# Editing an antibody Fv against a (2Fe-2S)-binding protein

An arginine on a surface loop is the most distinctive residue of the site examined here, which belongs to a (2Fe-2S)-binding protein from Actinomycetes. The site also includes acidic loops and a largely nonpolar patch beside a histidine. All structures and outcomes below were predicted by computation, and none was tested in the laboratory.

Target sequence: MAHVLRQVTEDLILIAMGGRRVLAQADCPHRGGRLLFSHVNERTLRISCPLHLSSFDIVDGKVASGPACDPLRIHAVLPEEGELP

Starting Fv: VH: EVQLQESGPSLVKPSQTLSLTCSVTGDSVTSGSSSWIRKFPGNKLEYMGYIKSSGRIKYHPSLKSRISITRDTSKNQYYLQLNSVTTEDTATYYCARDLSMYWGQGTSVTVSS VL: DIVLTQSPATLSVTPGDSVSLSCRASQSVSFLLHWYQQKSHESPRLLIKYQSTLESGIPSRFSGSGSGTDFTLSINSVETEDFGMYFCQQIRSSPRTFGGGTKLEIK

Here is the predicted structure of the unmutated complex.
């Protein structure tokens, strides 16, 4: 299925996949890797930072694997309908 | 739970440097963005600047020549330096994180002779 | 800089009234607009993020609407703890800016 990773501001990315649309911090909490360039697993709803491969659940931000100790900050869950930013 | 606490002087003389510390608990200073915001007498809020998880910094253009925001990961703190203060810098200073989702209690700073 | 103009400057109401606070931006900020409450001697508290998303722990009587340049914070049935200052903030463009505030006070 299709997914969307989009830079909304220099600090904020949109992650749209699996019927979900979330706004999250744009920098990986580990060492600031740019999440816009993440690998996406649509089945598990996870993104993996390309810098050190920290992986995060997009629903709650919890670390799924890799060196990160802090969760990914999910700033908002957007409505399923409506215009993408 | 993320908690932020400002510390520093409450009185600074004109032309001196204002130095403030934000102590962070429940979160790493490098895991998200760290910012300083001030509230002037009269309820005007100004976003002074921030340091991103990556270490990149952005300052309000009007302050760029005299502001410095830095951090110390071993102490889990970040700092504000504001050089050459005037009475117009009198304000309550807040540290804030993650696009202003978390705020400290604020510290009142008066600039006067 | 994007200027946010809040109106009215002061709004006097009786508990139980429903109210709307306006924030108008000098240019579009899309949905990238937050609302804060600040009571005397307290730090700002985030109420509504990204136009209409209610922050965790905020009562459902608060809601946000609008987009682009015109935004509204609504409080359904004001309670006595709601009196205080309300600020909007845009995060679309640097520098991030705040509105001048609306004071909600008891009539």

Numbering is sequential along each chain rather than by an antibody scheme. Binder residues carry the prefix VH or VL.

In the starting model, VH Asp27 and VH Asp98 formed salt bridges with target Arg73. VH Tyr50, VH Lys52, VH Lys58 and VL Arg96 engaged the target's acidic pair, Glu10 and Asp11, while VL Phe31 and VL Tyr50 covered the nonpolar patch. Each trial was built on and compared with the best design so far, termed the baseline.

## 1. VH G32K/S54D

When VH G32K/S54D was introduced into the baseline, predicted binding declined, and the pair was discarded. VH Lys32 only grazed target Gln25 and Arg73. VH Asp54 rested against target Gly32 but placed its negative charge near target Asp27, and VH Arg56 approached the similarly charged target Arg34. Target Arg73 also lost its bonds to VH Asp27 and VH Ser31. Repulsion and lost polar contacts were plausible causes, although neither edit was examined alone.

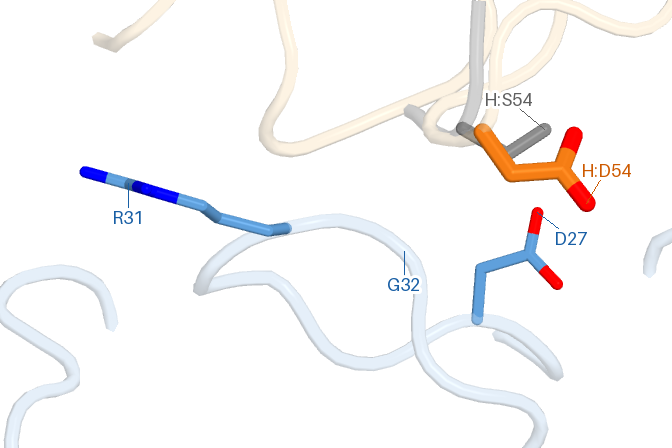
VH S54D beside target Asp27, Arg31 and Gly32, with the old side chain in gray, the new one in orange and target residues in blue. These views use one predicted model apiece and draw its polar contacts as dashes; a bond that most other predictions lack is treated as absent in the text.

## 2. VL Q51M

Following VL Q51M, computed binding was essentially unaltered, so the baseline stood. Although this position lies in CDR-L2, neither glutamine nor methionine made lasting contact with the target, which probably explained why the change in polarity mattered little.

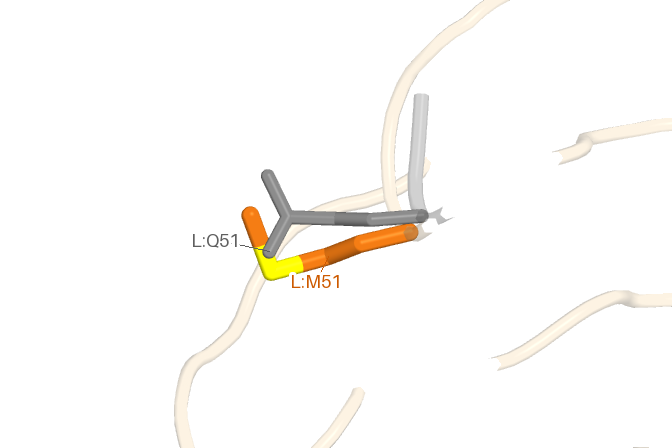
VL Q51M, with no target residue near enough to be drawn.

## 3. VH S28G

Adding VH S28G was predicted to make little difference to binding, and the edit was not kept. Serine and glycine alike only brushed target Asp70, suggesting that the hydroxyl at this CDR-H1 position contributed little.

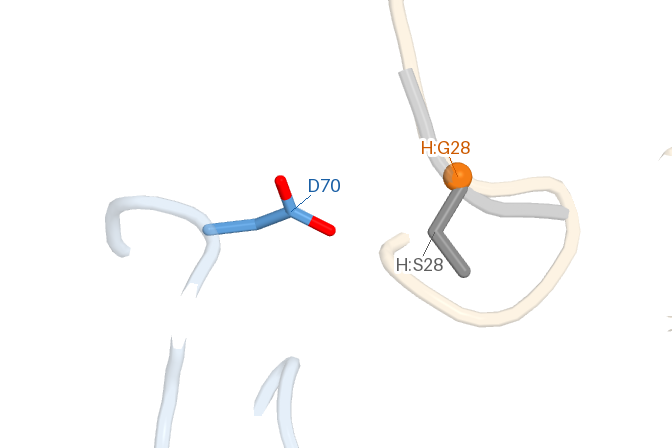
VH S28G with target Asp70.

## 4. VH S53N/VL F31H

The VH S53N/VL F31H variant was predicted to bind worse and was set aside. VL Phe31 had lain against target Leu23, Leu78 and Pro85, whereas the more polar histidine found no stable contact. VH Asn53 remained at the fringe of the site, and VH Lys52 lost its salt bridge to target Asp11. Uncovering the nonpolar patch was a likely cost, but the two edits could not be separated.

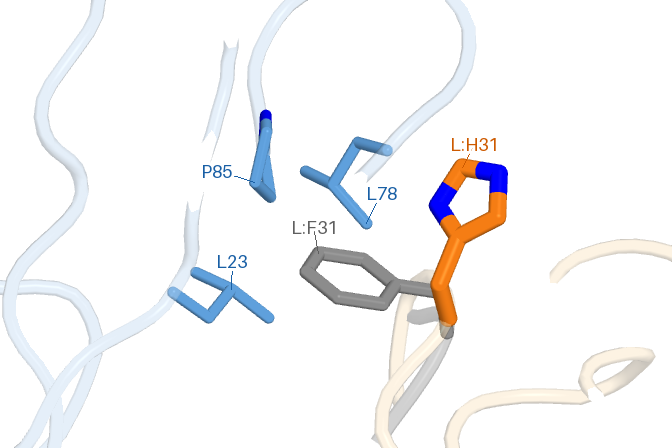
VL F31H with target Leu23, Leu78 and Pro85.

## 5. VH S31T

When VH S31T was introduced, modelled binding held steady, and serine was retained. In CDR-H1, VH Ser31 had rested on target Asp70 and hydrogen-bonded to target Arg73 through both backbone and side chain. Threonine bonded to Asp70 instead, an apparently even exchange.

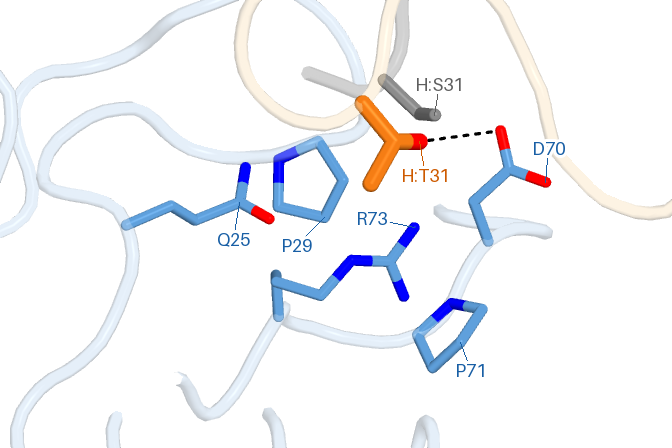
VH S31T among target Gln25, Pro29, Asp70, Pro71 and Arg73.

## 6. VH L99Y

Following VH L99Y, predicted binding was much the same, leaving the baseline unchanged. The larger CDR-H3 side chain preserved contact with target His75 and extended to target Asp11, while VH Lys52 gained a salt bridge to target Asp27. There seemed to be room for an aromatic ring, but no advantage in it.

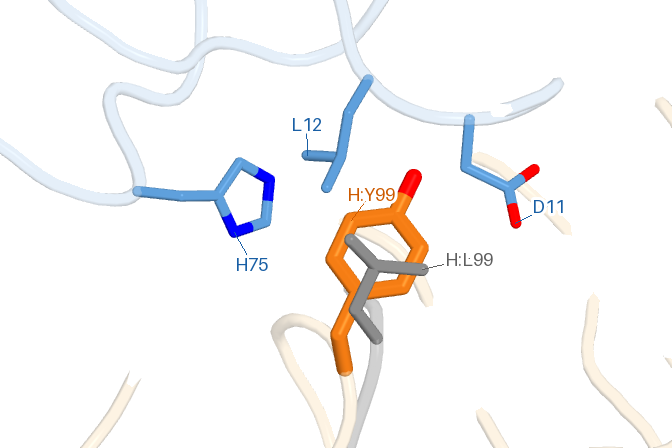
VH L99Y with target Asp11, Leu12 and His75.

## 7. VL F31L

Adding VL F31L left expected binding about level, and the edit was not adopted. Leucine stayed against target Pro85 but gave up close packing with target Leu23 and Leu78. Meanwhile, CDR-H2 traded bonds to target Asp11 for contacts with target Asp27. Read alongside trial 4, this suggested that a smaller side chain could serve here if it remained nonpolar.

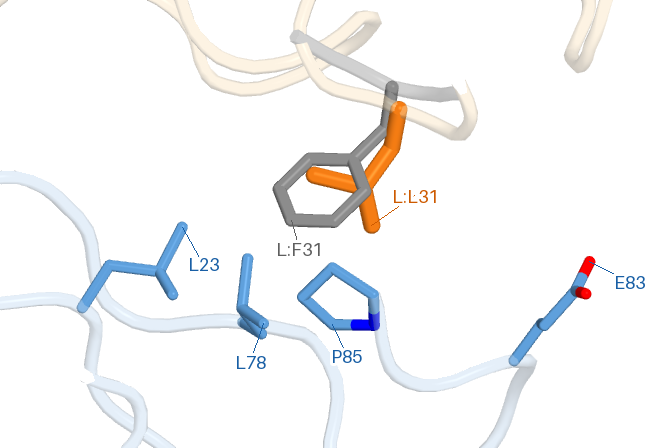
VL F31L with target Leu23, Leu78, Glu83 and Pro85.

## 8. VH S31A/K52S

The VH S31A/K52S variant was computed to bind about as well as the baseline, which stood. VH Ala31 stayed against target Asp70, with a backbone hydrogen bond to target Gln25 replacing those to Arg73. VH Ser52 relinquished target Glu10 and Asp11 but bonded to target Asp27, and VH Arg56 took up the Glu10 backbone. These new bonds may have offset the lost salt bridge.

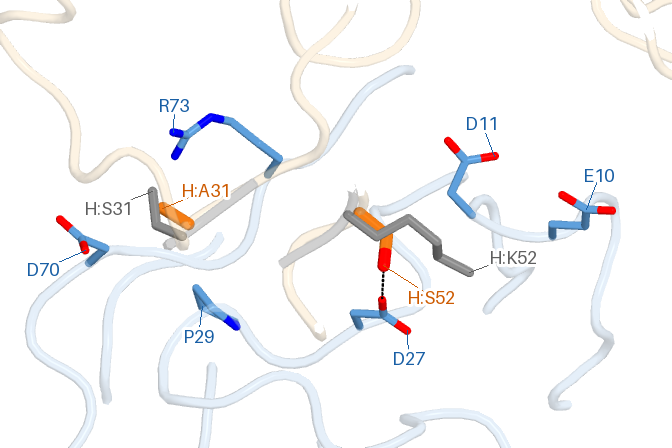
VH S31A/K52S with target Glu10, Asp11, Asp27, Pro29, Asp70 and Arg73.

## 9. VH S31T/M101A

When VH S31T/M101A was introduced, predicted binding hardly moved, and neither edit was kept. This time VH Thr31 lay against target Asp70 and hydrogen-bonded to target Arg73. Shortening VH Met101 removed its contact with target His75, which appeared dispensable in this setting, perhaps because other side chains still surrounded the histidine.

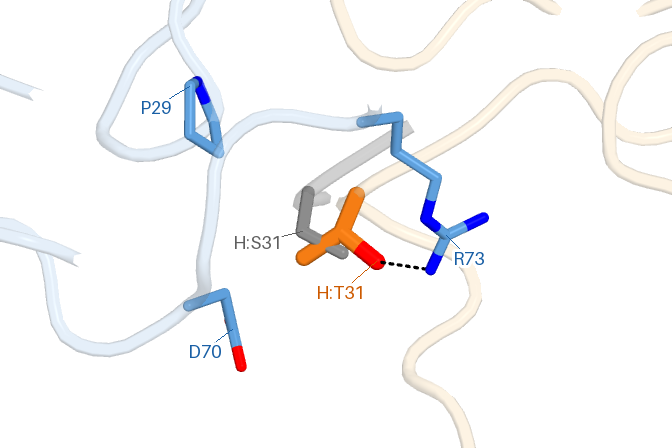
VH S31T with target Pro29, Asp70 and Arg73.

## 10. VH Y50L/VL R92D

Following VH Y50L/VL R92D, modelled binding was effectively unaltered, as was the baseline. Lacking a hydroxyl, VH Leu50 could not reproduce the tyrosine's hydrogen bonds to target Glu10 and Asp11. The VL charge reversal removed only a glancing contact with target Thr9. VH Ser54 settled against target Gly32, but the contacts did not clearly explain why the losses were tolerated.

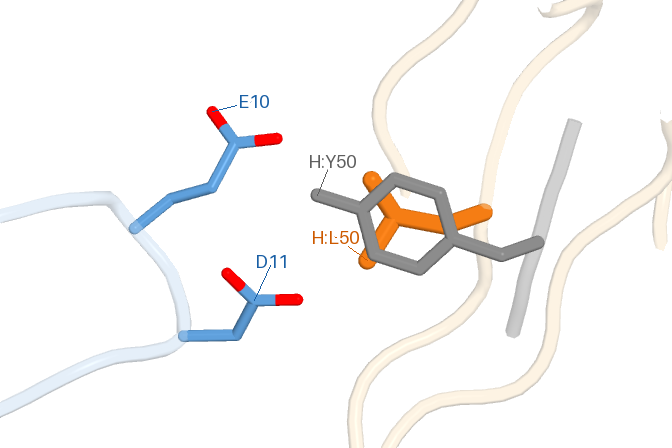
VH Y50L with target Glu10 and Asp11.

## 11. VL Y50W

Adding VL Y50W was predicted to leave binding much as it was, so tyrosine remained. Both rings covered target Leu12, Leu23, His75 and Ala76, and the larger indole reached no new partner. Polar gains at VH Lys52 and VL Arg92 were perhaps balanced by the loss of the bond from VL Lys49 to the His75 backbone.

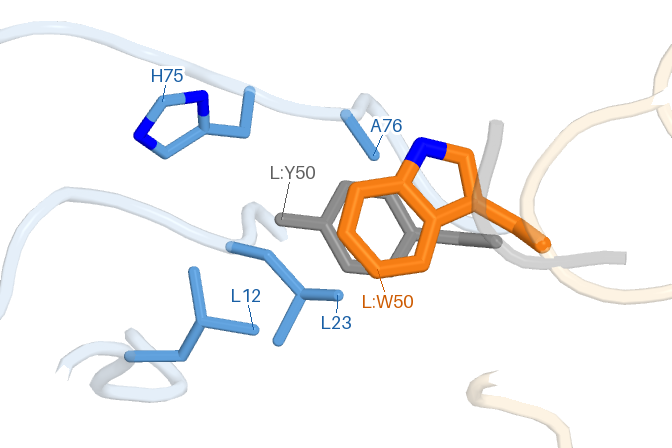
VL Y50W with target Leu12, Leu23, His75 and Ala76.

## 12. VH K52Q/D98W

The VH K52Q/D98W variant was expected to bind about equally well and was not carried forward. VH Gln52 replaced the salt bridge to target Asp11 with a neutral hydrogen bond. VH Trp98 spread across target Gln25, Arg73 and His75, and Arg73 lost its salt bridges while gaining a hydrogen bond from VH Tyr102. Aromatic rings pack favorably against arginine, which may have compensated for the lost charge pairing.

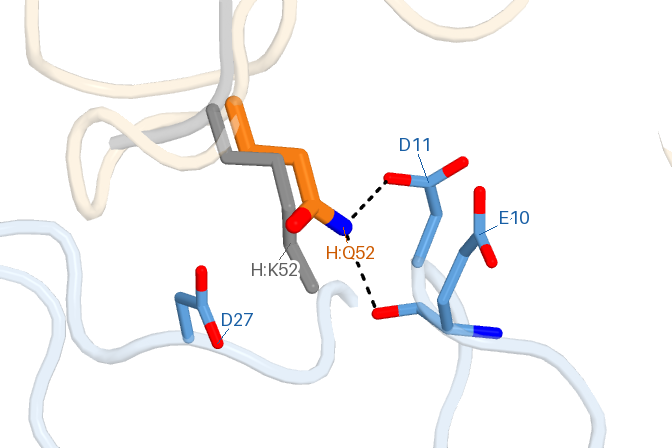
VH K52Q with target Glu10, Asp11 and Asp27.

## 13. VH T30M/VL R92Q

When VH T30M/VL R92Q was introduced, computed binding stayed level, and the baseline was retained. VH Met30 skimmed target His30 and Arg31 as well as Pro29, without settling against any of them. VL Gln92, like the arginine before it, only brushed target Thr9. Both positions appeared peripheral.

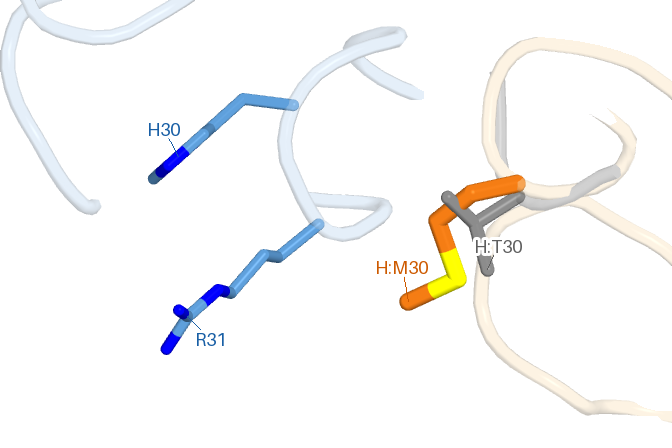
VH T30M with target His30 and Arg31.

## 14. VH S31A/K58R

Following VH S31A/K58R, predicted binding was enhanced, and this variant became the baseline. VH Arg58 preserved the lysine's salt bridge to target Glu10 and also packed against that residue, as its broad guanidinium group allows. VH Ala31 again lay on target Asp70 and bonded through its backbone to target Gln25. In addition, VH Ser28 hydrogen-bonded to Asp70 and VH Lys52 paired with Glu10.

Closer engagement of Glu10 was a plausible explanation. However, VH S31A had been accompanied by a different edit in trial 8, so neither change could be credited alone.

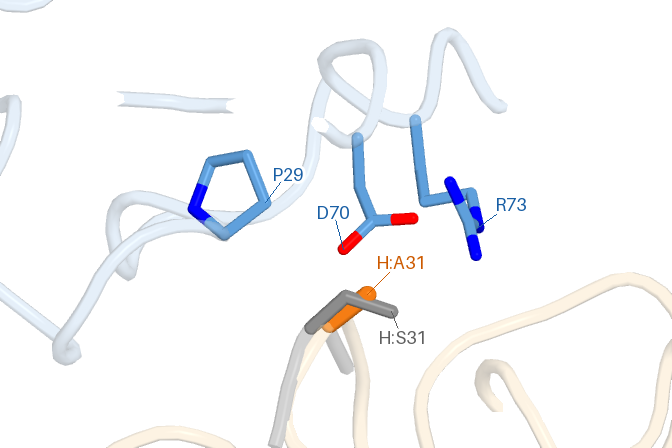
VH S31A with target Pro29, Asp70 and Arg73.

## 15. VH S53P/L99F

Adding VH S53P/L99F made no appreciable difference to modelled binding, and the pair was dropped. In the new baseline, VH Ser53 hydrogen-bonded to the backbone of target Cys28, whereas proline leaned on target Asp27. VH Phe99 kept the leucine's contacts with target Asp11 and His75 but not Leu12, echoing the earlier tolerance of tyrosine.

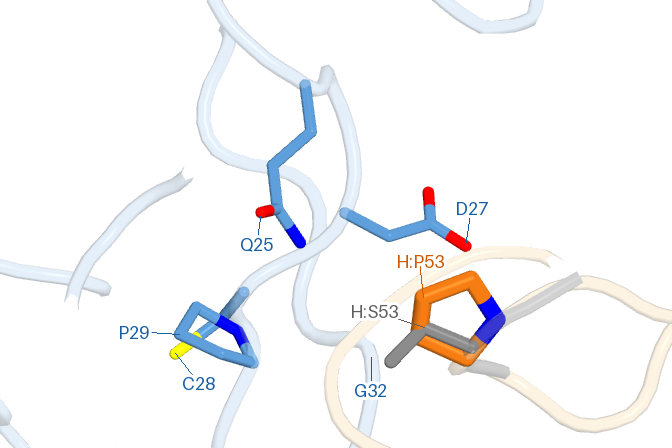
VH S53P among target Gln25, Asp27, Cys28, Pro29 and Gly32.

## 16. VH D27W/VL Y50N

The VH D27W/VL Y50N variant was predicted to bind about as well as the baseline and did not replace it. VH Asp27 had paired with target Arg73 while sitting near the like charge of target Asp70, and tryptophan packed against both. VL Asn50 surrendered the tyrosine's broad nonpolar contact and its hydrogen bond to target His75. A gain at one position might have masked a loss at the other.

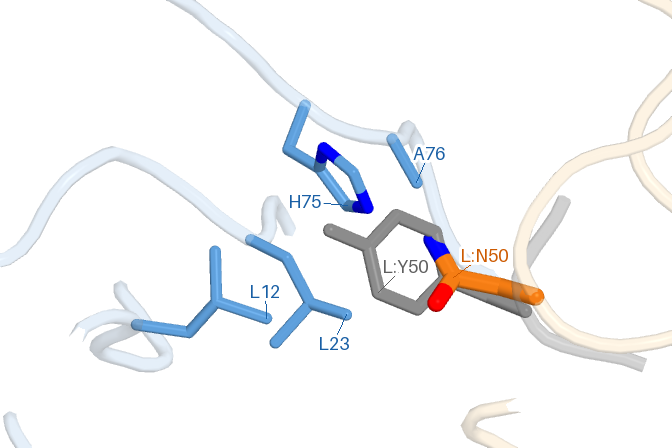
VL Y50N with target Leu12, Leu23, His75 and Ala76.

## 17. VH A31V/S53G

When VH A31V/S53G was introduced, predicted binding weakened, and both edits were rejected. VH Val31 pressed against target Asp70 and Arg73 but lost the backbone bond to target Gln25, and VH Gly53 no longer bonded to target Cys28. VH Lys52 also switched a salt bridge from target Glu10 to target Asp27. The disturbed polar network may have been responsible, though each edit's share was unresolved.

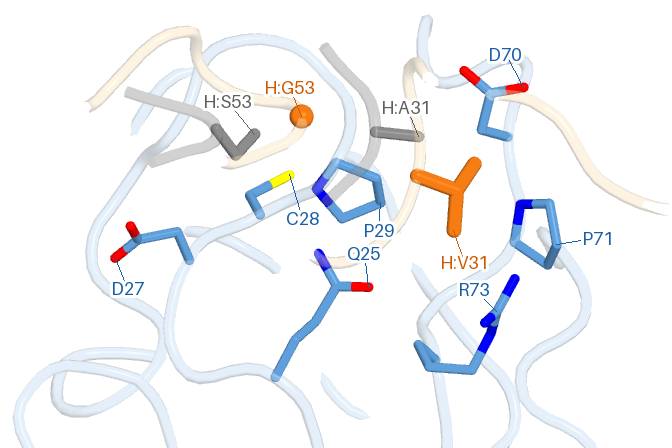
VH A31V/S53G with target Gln25, Asp27, Cys28, Pro29, Asp70, Pro71 and Arg73.

## 18. VL T53I

Following VL T53I, computed binding was enhanced, and the edit joined the baseline. In CDR-L2, threonine had lightly touched target Ala76 and Val77, and isoleucine extended this loose contact to target Leu78. VL Phe31 gained packing against target Leu84, while VH Ser28 lost its bond to target Asp70 and VL Lys49 its packing on target His75. Removing a hydroxyl probably suited this nonpolar edge, although such light contacts explained the gain only in part.

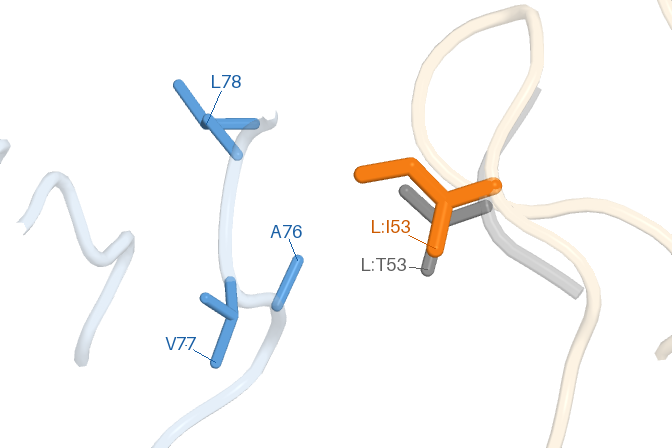
VL T53I with target Ala76, Val77 and Leu78.

## The final design and the preferences of the site

The best design combined VH S31A/K58R with VL T53I. It was predicted to bind far better than the starting Fv, and its interface was modelled with confidence.

Final Fv: VH: EVQLQESGPSLVKPSQTLSLTCSVTGDSVTAGSSSWIRKFPGNKLEYMGYIKSSGRIRYHPSLKSRISITRDTSKNQYYLQLNSVTTEDTATYYCARDLSMYWGQGTSVTVSS VL: DIVLTQSPATLSVTPGDSVSLSCRASQSVSFLLHWYQQKSHESPRLLIKYQSILESGIPSRFSGSGSGTDFTLSINSVETEDFGMYFCQQIRSSPRTFGGGTKLEIK

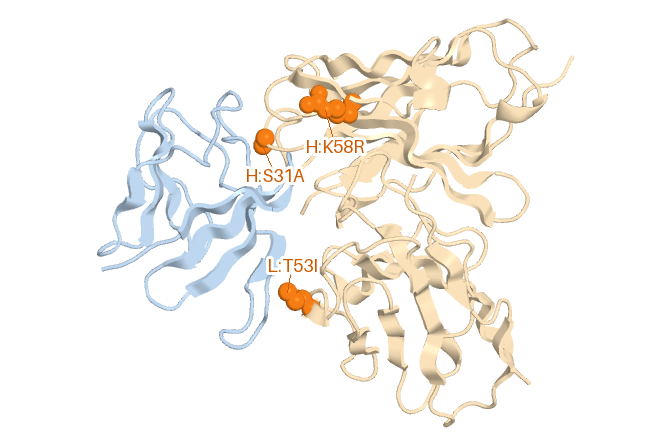
The whole final complex, with the target in pale blue, the binder in pale orange and side chains that differ from the start as orange spheres.

The predictions favored positive charges and hydrogen-bond donors around target Glu10 and Asp11, supplied by VH Arg58, VH Lys52, VH Tyr50 and VL Arg96. Target Arg73 was held by acids at VH positions 27 and 98, although tryptophan was tolerated at either within paired edits. Near target Gln25 and Cys28, the preferred design placed small residues, VH Ala31 bonding through its backbone and VH Ser53 through its hydroxyl.

On the nonpolar patch, the models favored hydrophobic cover: VL Tyr50 and VH Leu99 around target His75, VL Phe31 against target Leu23 and Pro85, and VL Ile53 at the edge. Larger rings at VL 50 or VH 99 brought no predicted benefit, nor did the edits at loosely engaged VH 28, VH 30, VL 51 and VL 92.

The changes to avoid were all inferred from paired edits. They were an acid beside target Asp27 together with lysine at VH 32, a polar ring at VL 31 with asparagine at VH 53, and valine at VH 31 with glycine at VH 53. Overall, the predictions favored a binder that complemented the acidic loop, preserved the neighboring hydrogen bonds and kept the nonpolar patch covered.